Interviewer: The target is a SAP domain-containing protein from Pseudonocardiaceae, and the binder is an antibody Fv, a heavy-chain and a light-chain variable domain together.
Target sequence: MPEFEHIASGRRMTASGAEVEAAYEADGEWQRVQEPVKLTPKQQLQADAVALGLETEGTADELKARIGERLAVLREQAAELDIDGEDLSTVELAAAVDAALAK
Starting design, both chains: VH: EVQLVESGGGLVQPGGSLRLSCAASGFPYDDIPRHWVRQAPGKGLEWVASIRFYDGKTSYADSVKGRFTISADTSKNTAYLQMNSLRAEDTAVYYCARREPSFDVSNVGLAYWGQGTLVTVSS VL: DIQMTQSPSSLSASVGDRVTITCRASQSIGNRLAWYQQKPGKAPKLLIYSASTLQSGVPSRFSGSRSGTDFTLTISSLQPEDFATYYCQQKEFRTLIITFGQGTKVEIK

Structure prediction before any mutation:
């Protein structure tokens, strides 16, 4: 029986019939689990850069530096905005800072 | 669903060392911080250490500072707990846990836990 | 360091009873509090996060509330499957430091 994964959480559910399977296929918050996605270290850096709104071109070292500079800025902004960002992922931190700035 | 699997527990003498692993599977890359929480037989939950994956920032309980080191290998989506100078009071089931992704910064709840791995420190 | 004082340490109750368990933080923690249920031989299960928000899949008889630094887990009508030990947990502001309460064992008569 096919599995579906909730995109934001990674939680998995098994579809127990064609109607349930079709419901998951149509739901934009779920995706069908296929073979595991295994990114190379550079591909992961590129995905992180995209999530942070950054350019993905360059070497792995250039990507690391670009991401690191962005995160340093985000952490400084979170401190100024009194946001508790210490246990957040990269995407969560960016979203929390962006939401606070839009107010 | 995120799945966390601890390994590396066992029997060790006082003063010895063990290295625990917490492997995450069932998803692509996930940089949400990892936490080690232990439970001595018949006792409550005790936080041990945490690591933030993307920059490696760590925090430790006073009871383990200087003896335990948490680390991560982000390419393997795996956190480690190096335990040195082990004592009888370190005997516990060691859990790896992490939070669900959330945009609520007050959400500090650990939604995902592994099955635990037993560490026994005994002569 | 923030201490979490949980009470009572144990209780016995009948099916259908209303059960309350409290945690007091030694300092303000805002809503950075979670509640867990743990059955023997199993990992803890998250019940409540952000002090009062019910985790997905948790029965609605569980609820959480906050008054200042006092936090309460309530089971409105105790069921036989609610026999377990319950823990509160906080995270200190702007740190990775986590603290659990001592636990409350709930026994069904």
């Amino acid at each position: 029986m096919p599995e579906f994964e909730h995109i934001a959480s990674g939680r998995r559910m098994t579809a127990s019939g064609a109607e349930v399977e079709a419901a998951y296929e149509a739901d934009g918050e779920w995706q069908r689990v296929q073979e595991p996605v295994k990114l190379t270290p550079k591909q992961q850096l590129q995905a992180d850069a995209v999530a942070l709104g950054l350019e993905t071109e360059g070497t792995a070292d250039e990507l690391k530096a670009r991401i690191g500079e962005r995160l340093a800025v985000l952490r400084e902004q979170a401190a100024e905005l009194d946001i508790d960002g210490e246990d957040l992922s990269t995407v969560e931190l960016a979203a929390a800072v962006d939401a606070a700035l839009a107010k | 669903e995120v799945q966390l699997v601890e390994s590396g527990g066992g029997l060790v003498q006082p003063g010895g060392s063990l290295r625990l692993s917490c492997a995450a599977s069932g998803f692509p890359y996930d940089d949400i911080p990892r936490h080690w929480v232990r439970q001595a037989p018949g006792k409550g939950l005790e936080w041990v250490a945490s690591i933030r994956f993307y920059d490696g920032k760590t925090s430790y309980a006073d009871s383990v500072k200087g003896r335990f080191t948490i680390s991560a290998d982000t390419s393997k989506n795996t956190a480690y707990l190096q335990m040195n100078s082990l004592r009888a009071e370190d005997t516990a089931v060691y859990y790896c846990a992490r939070r669900e992704p959330s945009f609520d910064v007050s959400n500090v709840g650990l939604a995902y836990w592994g099955q635990g791995t037993l560490v026994t420190v005994s002569s | 360091d923030i201490q979490m004082t949980q009470s009572p340490s144990s209780l016995s109750a009948s099916v259908g009873d209303r059960v309350t368990i409290t945690c007091r933080a030694s300092q303000s923690i805002g809503n950075r509090l979670a509640w867990y249920q743990q059955k023997p031989g199993k990992a803890p299960k998250l019940l409540i996060y952000s002090a009062s928000t019910l985790q997905s899949g948790v029965p609605s008889r569980f609820s959480g509330s906050r008054s200042g630094t006092d936090f309460t887990l309530t089971i409105s009508s105790l069921q036989p499957e609610d026999f377990a030990t319950y823990y509160c947990q906080q995270k200190e502001f702007r740190t990775l430091i986590i603290t659990f309460g001592q636990g409350t064992k709930v026994e069904i008569k």
How does that design sit on the target?

Designer: It sits over a patch of helices and the acidic loop beside them, and charge does much of the work. Heavy-chain Arg52 and Lys57 form salt bridges with target Glu86, heavy-chain Arg99 pairs with target Asp87 and Glu92, and light-chain Arg32 and Lys91 both reach target Asp84. Around those pairs, heavy-chain Tyr54 packs on target Leu71 and hydrogen-bonds to Arg75, while heavy-chain Phe103 rests against target Glu92 and Ala95. Residues are counted straight along each chain, not by an antibody scheme. The structures are computed models, and the binding outcomes are likewise estimates calculated from predicted interfaces; nothing here has been measured.

Interviewer: Begin with heavy-chain Pro33→Ala. What happens?

Designer: The variant ranks lower than the parent sequence, which stays as it is. Pro33 is in CDR-H1, packed against target Asp87. Alanine has less surface to offer there, which may cost some packing. That is only an inference, because the model doesn't place the new residue reliably enough to read its contacts.

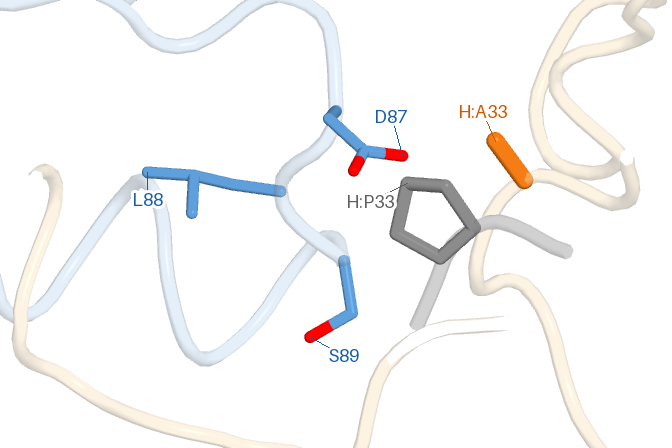
Heavy-chain Pro33→Ala near target Asp87, Leu88 and Ser89, with the old side chain gray, the new one orange and the target blue. Here and below, any dashes link polar atoms that lie close in one sampled model; some don't hold up in repeat predictions, and the text doesn't count them.

Interviewer: And heavy-chain Asp31→Gln, tried on that same parent sequence?

Designer: It is predicted to weaken binding, so the parent sequence is unchanged. Asp31, also in CDR-H1, packs on target Ser89 and hydrogen-bonds to Thr90, including its backbone. Glutamine is still polar but is longer and has no charge. Whether that matters can't be seen, since this model gives no dependable view of Gln31 either.

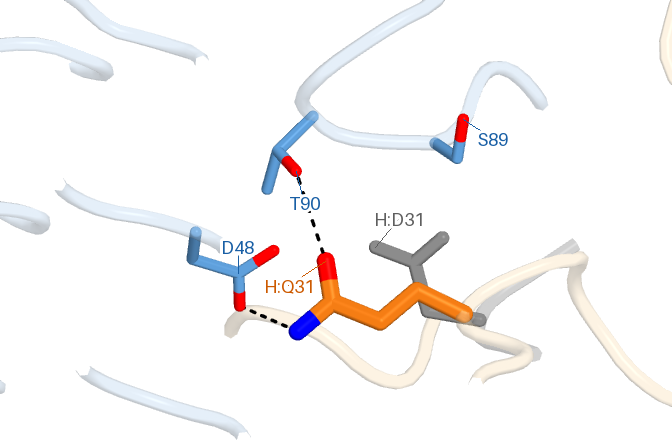
Heavy-chain Asp31→Gln near target Asp48, Ser89 and Thr90.

Interviewer: Next, the same Asp31→Gln arrives in company: heavy-chain Pro28→Phe + Asp31→Gln + Ile32→Tyr.

Designer: This variant is expected to be a stronger binder, and all three changes carry forward. Pro28 hardly reaches the target, whereas Phe28 packs on target Pro41. Gln31 keeps the contacts Asp31 has with Ser89 and Thr90. Ile32 only grazes the target, while Tyr32 packs on Ser89 and Glu92 and hydrogen-bonds to Glu92. The whole pose shifts too: heavy-chain Tyr29 trades target Gln44 for Leu45 and Lys64, and Arg99 loses its salt bridge with Glu92. A plausible reason for the gain is the added aromatic surface, but the three changes share the credit.

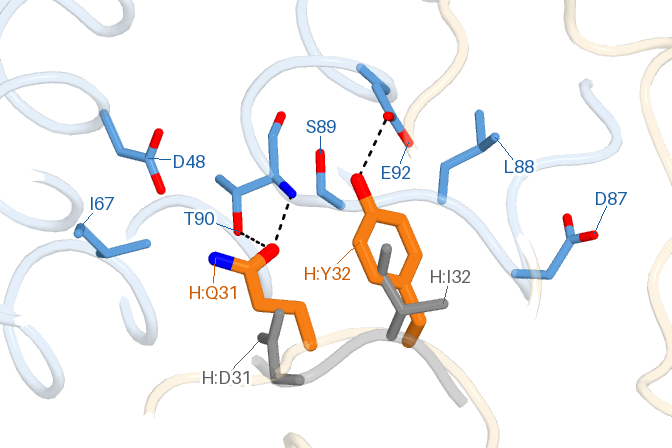
Heavy-chain Asp31→Gln and Ile32→Tyr near target Ser89, Thr90 and Glu92, with the old binder laid onto the new pose.

Interviewer: So the parent sequence now has Phe28, Gln31 and Tyr32. What about heavy-chain Tyr29→Ser?

Designer: Computed binding goes down, and by a lot, so the change is dropped. In the parent sequence, Tyr29 packs on target Leu45 and Lys64 at the edge of the helical patch. Serine is probably too small to cover that surface. The variant's own contacts can't be read with confidence.

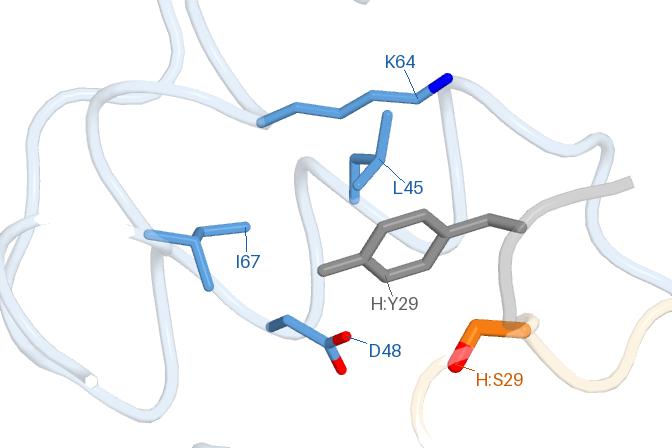
Heavy-chain Tyr29→Ser near target Leu45, Asp48, Lys64 and Ile67, laid onto the earlier design's pose.

Interviewer: Three changes across both chains now: heavy-chain Tyr54→Trp + heavy-chain Phe103→Leu + light-chain Phe93→Leu.

Designer: That variant ranks far lower, and the parent sequence stands. Tyr54, in CDR-H2, packs on target Gly68 and Leu71 and hydrogen-bonds to the backbone of Gly68. Phe103, in CDR-H3, packs on target Val91, Glu92 and Ala95, and light-chain Phe93 covers target Asp82 and Asp84. Two of the changes remove an aromatic ring, which may hurt, but no new contacts are modelled reliably and the three can't be told apart.

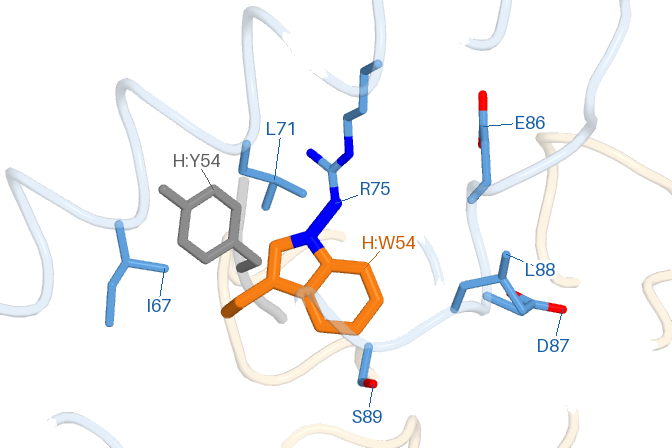
Heavy-chain Tyr54→Trp near target Leu71, Arg75 and Glu86.

Interviewer: Then a single change in CDR-H3, heavy-chain Glu100→Gln.

Designer: It is predicted to strengthen binding, and Gln100 joins the parent sequence. Neither Glu100 nor Gln100 makes a steady contact with the target, so any benefit is indirect. Its neighbor, heavy-chain Arg99, regains the salt bridge with target Glu92, although Tyr29 lets go of Lys64. One inference is that removing a negative charge suits a loop facing so acidic a surface.

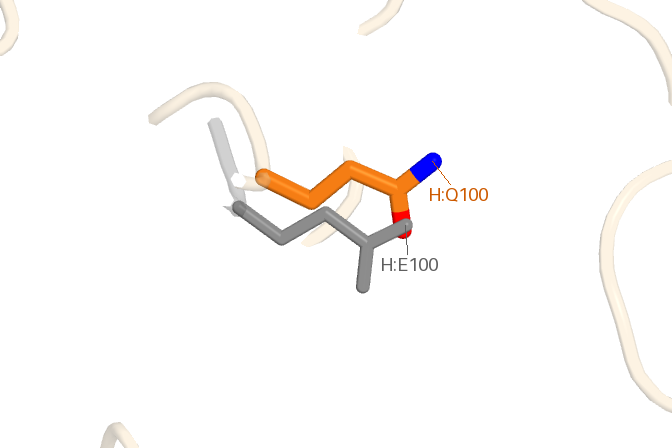
Heavy-chain Glu100→Gln, with no target residue close enough to be drawn.

Interviewer: What if position 31 returns to its original residue, along with two light-chain changes: heavy-chain Gln31→Asp + light-chain Phe93→Tyr + light-chain Arg94→Gly?

Designer: Predicted binding falls sharply, and none of the three is kept. Asp31 makes the same contacts as Gln31. Light-chain Tyr93 even adds hydrogen bonds, to target Asp82 and to the backbone of Ile83. Light-chain Gly94 keeps its backbone hydrogen bond to Asp84 but loses Arg94's salt bridge with Asp82 and its packing on Ala79 and Ile83. That missing positive charge is a likely contributor, though no variant isolates it.

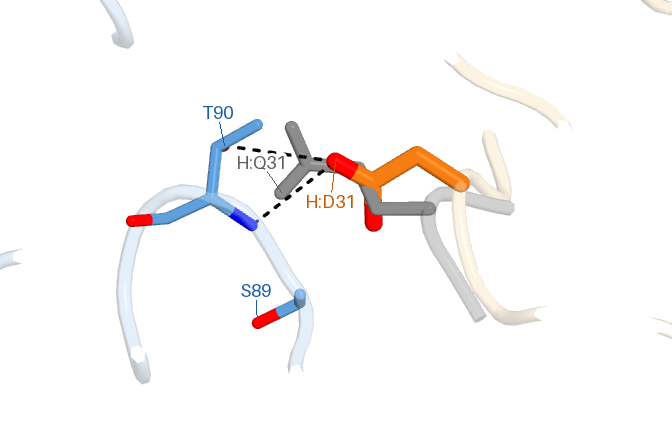
Heavy-chain Gln31→Asp near target Ser89 and Thr90, with the old binder laid onto the new pose.

Interviewer: Heavy-chain Lys57→Arg + Ser102→Gly looks milder on paper. How does it fare?

Designer: It is expected to be a much weaker binder, so Lys57 and Ser102 stay. Yet Arg57 keeps the salt bridge with target Glu86, and Gly102 keeps the backbone hydrogen bond to target Glu92. The visible loss is elsewhere, in heavy-chain Arg99's salt bridge with target Asp87. The contacts don't fully account for so large a drop, or show which change is behind it.

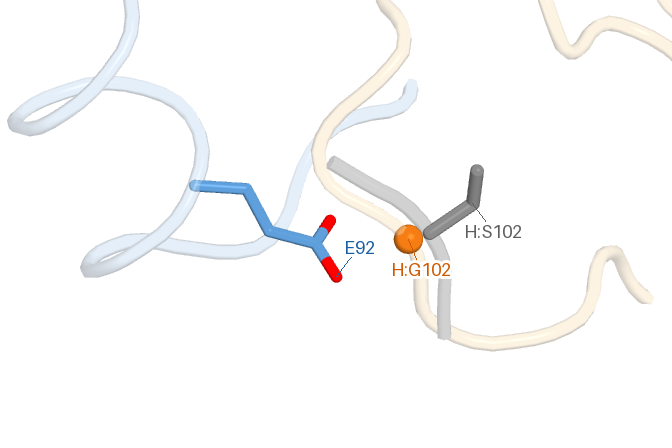
Heavy-chain Ser102→Gly near target Glu92, with the old binder laid onto the new pose.

Interviewer: Back to CDR-H1, with heavy-chain Tyr32→Asn alone.

Designer: The variant ranks far lower and the parent sequence holds. Tyr32 packs on target Ser89 and Glu92 and hydrogen-bonds to Glu92; Asn32 merely skims that area. Asparagine is polar but has no ring, so it probably can't fill the space. The pose also moves, costing Tyr29 its packing on Leu45 and Gln31 part of its hold on Ser89 and Thr90.

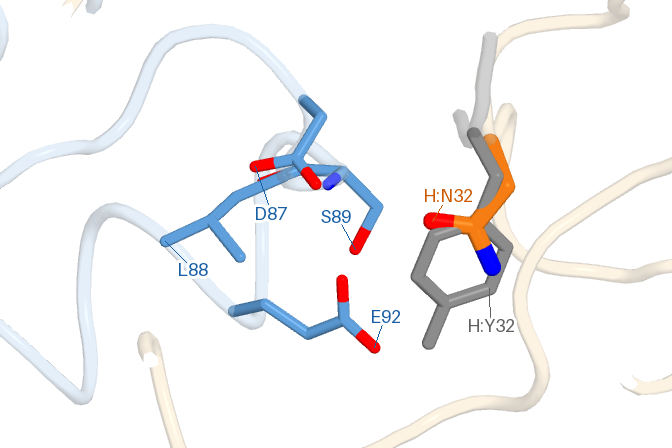
Heavy-chain Tyr32→Asn near target Asp87, Leu88, Ser89 and Glu92, with the old binder laid onto the new pose.

Interviewer: Now heavy-chain Phe27→Leu + Phe28→Ile + Arg52→Ile.

Designer: That is predicted to diminish binding severely, and it is set aside. Phe27 packs on target Pro41, a contact Leu27 gives up, while Ile28 packs on Pro41 and Gln44. Arg52 has a salt bridge with target Glu86 and a hydrogen bond to its backbone; Ile52 has neither and only packs on Arg75. Replacing a positive charge with a greasy side chain opposite Glu86 is a reasonable suspect, but the changes come as a group.

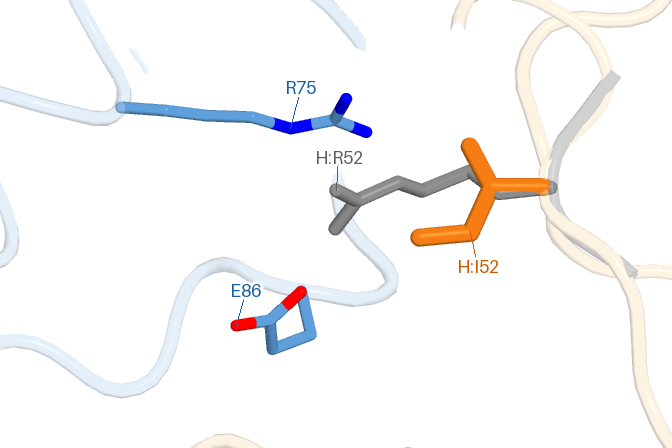
Heavy-chain Arg52→Ile near target Arg75 and Glu86, with the old binder laid onto the new pose.

Interviewer: Another mixed set: heavy-chain Tyr32→Met + heavy-chain Ser102→Thr + light-chain Leu96→Ala.

Designer: Computed binding goes down steeply, and the parent sequence remains. At stake are Tyr32's contacts with target Ser89 and Glu92, Ser102's backbone hydrogen bond to Glu92, and light-chain Leu96's packing on target Glu86. Methionine lacks Tyr32's ring and hydroxyl, which may be part of the trouble. The model is too uncertain to show what replaces any of these contacts.

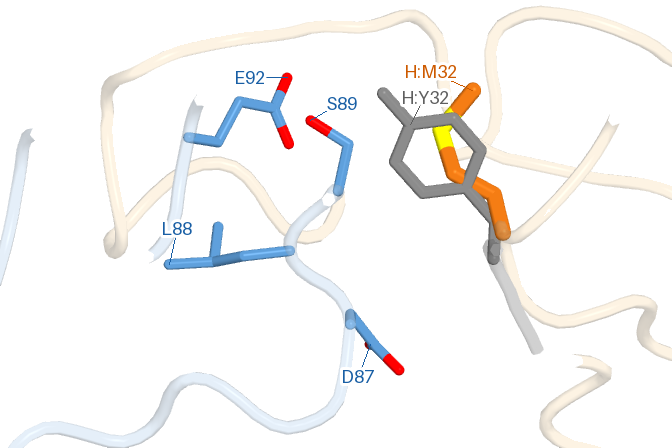
Heavy-chain Tyr32→Met near target Asp87, Leu88, Ser89 and Glu92.

Interviewer: Pro33→Ala returns, this time with a partner: heavy-chain Pro33→Ala + Tyr54→Asp.

Designer: This variant ranks higher, and both changes enter the parent sequence. Ala33 swaps proline's packing for a backbone hydrogen bond to target Asp87. Asp54 still packs on Leu71 and replaces tyrosine's hydrogen bond to target Arg75 with a salt bridge. Heavy-chain His35 also gains a hydrogen bond to Asp87, while Arg99 loses its salt bridge there. Opposite charges meeting at Arg75 probably help. Still, Pro33→Ala lowers the ranking when made alone in the starting design, and Tyr54→Asp is never tested alone, so the credit stays with the pair.

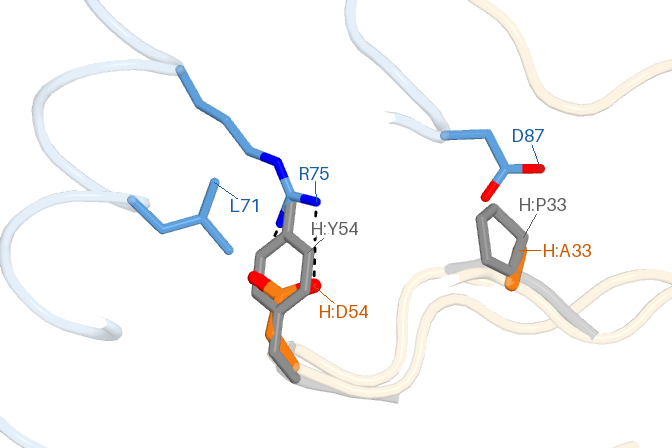
Heavy-chain Pro33→Ala and Tyr54→Asp near target Leu71, Arg75 and Asp87, with the old binder laid onto the new pose.

Interviewer: What does light-chain Tyr49→Asn do?

Designer: Predicted binding is essentially unchanged, and Tyr49 is retained. This is a framework position with no steady target contact before or after, which fits the flat result.

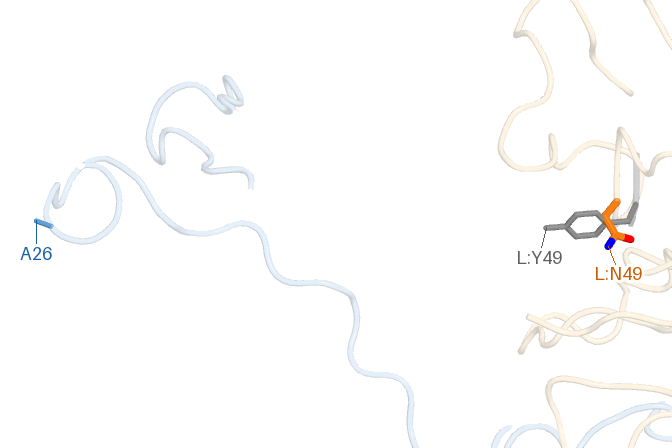
Light-chain Tyr49→Asn, with target Ala26 the only target residue drawn.

Interviewer: Heavy-chain Tyr32→Met now gets a trial by itself.

Designer: It is predicted to weaken binding, so Tyr32 stays. Met32 still packs on target Ser89 but loses both the packing and the hydrogen bond at Glu92. Methionine is greasy and can't replace the polar part of tyrosine, which is the likely reason. Phe28 also loses its packing on Leu45.

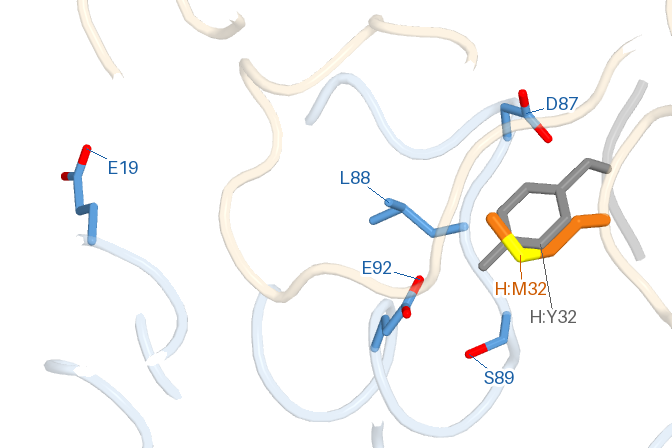
Heavy-chain Tyr32→Met near target Ser89 and Glu92.

Interviewer: Then three CDR-H1 positions revert to their original residues: heavy-chain Phe28→Pro + Gln31→Asp + Ala33→Pro.

Designer: The variant is expected to be a far weaker binder, and the parent sequence keeps all three of its residues. Pro28 moves to target Gln44, giving up Pro41, Leu45 and Lys64. Asp31 repeats Gln31's contacts. Pro33 packs on target Asp87 but loses Ala33's backbone hydrogen bond, and His35 loses its own bond to Asp87. Arg99 does regain a salt bridge there, so the contacts are mixed and the blame can't be divided.

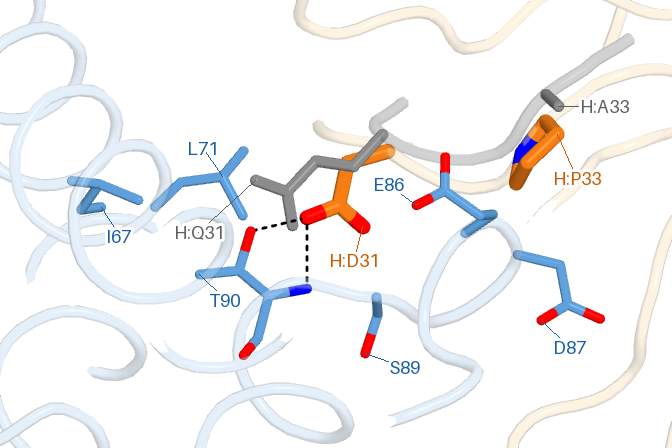
Heavy-chain Gln31→Asp and Ala33→Pro near target Asp87, Ser89 and Thr90.

Interviewer: Does heavy-chain Phe28→Pro alone tell us more?

Designer: It leaves computed binding about level, and Phe28 is kept. Pro28 still packs on target Pro41 but loses Leu45 and Lys64, while Tyr29 picks up Gln44, perhaps offsetting the loss. So this change by itself doesn't explain the previous drop.

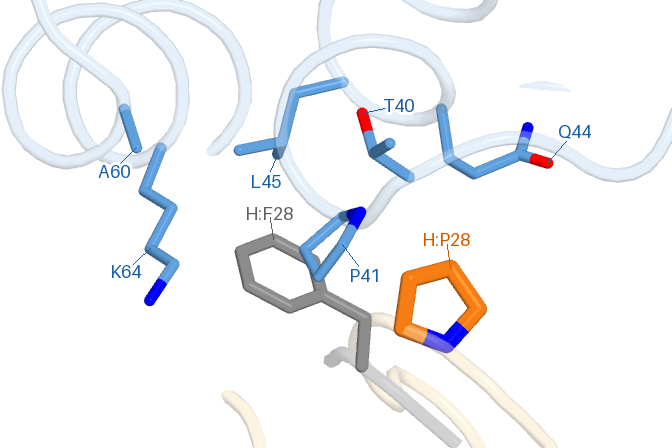
Heavy-chain Phe28→Pro near target Pro41, Gln44, Leu45 and Lys64.

Interviewer: And heavy-chain Tyr32→Phe + Asp55→Asn?

Designer: The pair ranks lower, and neither change is adopted. Phe32 still packs on target Ser89 and Glu92 but loses the hydrogen bond to Glu92. Asn55 loses Asp55's salt bridge with target Arg75. Either loss of a polar contact could matter, and the two aren't separated.

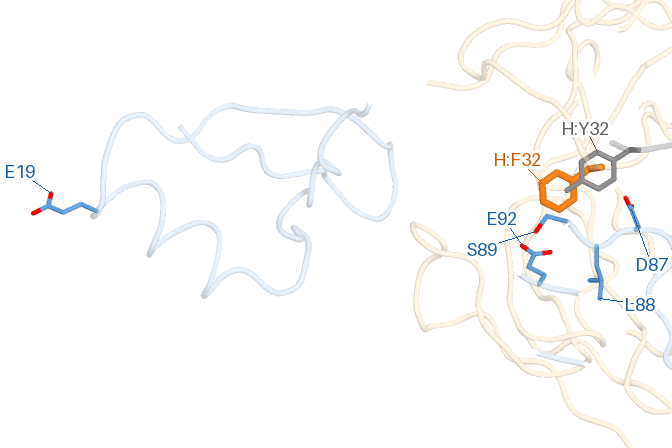
Heavy-chain Tyr32→Phe near target Ser89 and Glu92.

Interviewer: Which design ends up on top?

Designer: The parent sequence that comes out of the Pro33→Ala + Tyr54→Asp variant. It differs from the start by heavy-chain Pro28→Phe, Asp31→Gln, Ile32→Tyr, Pro33→Ala, Tyr54→Asp and Glu100→Gln, and it is predicted to bind far more strongly than the starting design.
Final design, both chains: VH: EVQLVESGGGLVQPGGSLRLSCAASGFFYDQYARHWVRQAPGKGLEWVASIRFDDGKTSYADSVKGRFTISADTSKNTAYLQMNSLRAEDTAVYYCARRQPSFDVSNVGLAYWGQGTLVTVSS VL: DIQMTQSPSSLSASVGDRVTITCRASQSIGNRLAWYQQKPGKAPKLLIYSASTLQSGVPSRFSGSRSGTDFTLTISSLQPEDFATYYCQQKEFRTLIITFGQGTKVEIK

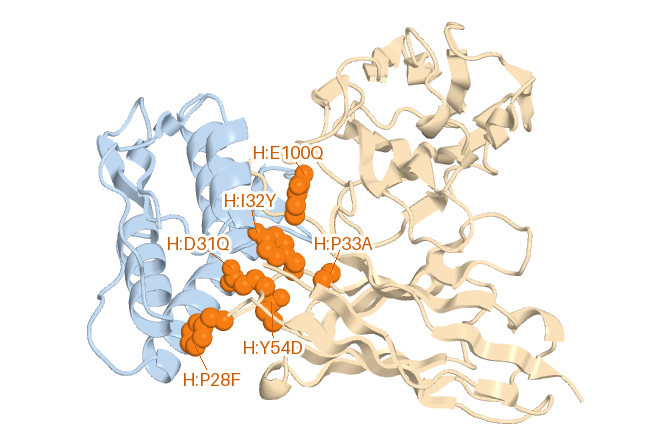
The whole final complex, target pale blue and binder pale orange, with the side chains that differ from the start shown as orange spheres.

Interviewer: What does this target want from a binder?

Designer: The predictions favor matching its charges and covering its helices with aromatic rings. Heavy-chain position 32 is the clearest case: tyrosine both packs and hydrogen-bonds at target Glu92, and asparagine or methionine alone lowers the ranking. Phenylalanine does too, though only alongside Asp55→Asn. Position 29 also favors an aromatic residue, since serine alone is predicted to be very costly.

Against the acidic loop, the model uses positive side chains: heavy-chain Arg52, Lys57 and Arg99, and light-chain Arg32, Lys91 and Arg94. Losing Arg52 or Arg94 occurs only in groups that fall, so their individual weight is unproven. Target Arg75 calls for the opposite, and heavy-chain Asp54 and Asp55 supply it.

Interviewer: Where is there room, and what should a designer avoid?

Designer: Heavy-chain position 28 accepts phenylalanine or proline about equally in the final background, and light-chain position 49 looks tolerant. Positions 31 and 33 depend on context: glutamine and alanine each rank lower alone in the starting design, yet belong to combinations that rank higher. The predictions advise against small or ringless residues at heavy-chain 29 and 32. They also give reason for caution about trimming heavy-chain Phe103, light-chain Phe93 or light-chain Leu96, though those changes are seen only in groups. A negative charge at heavy-chain position 100 looks unhelpful as well, even without touching the target.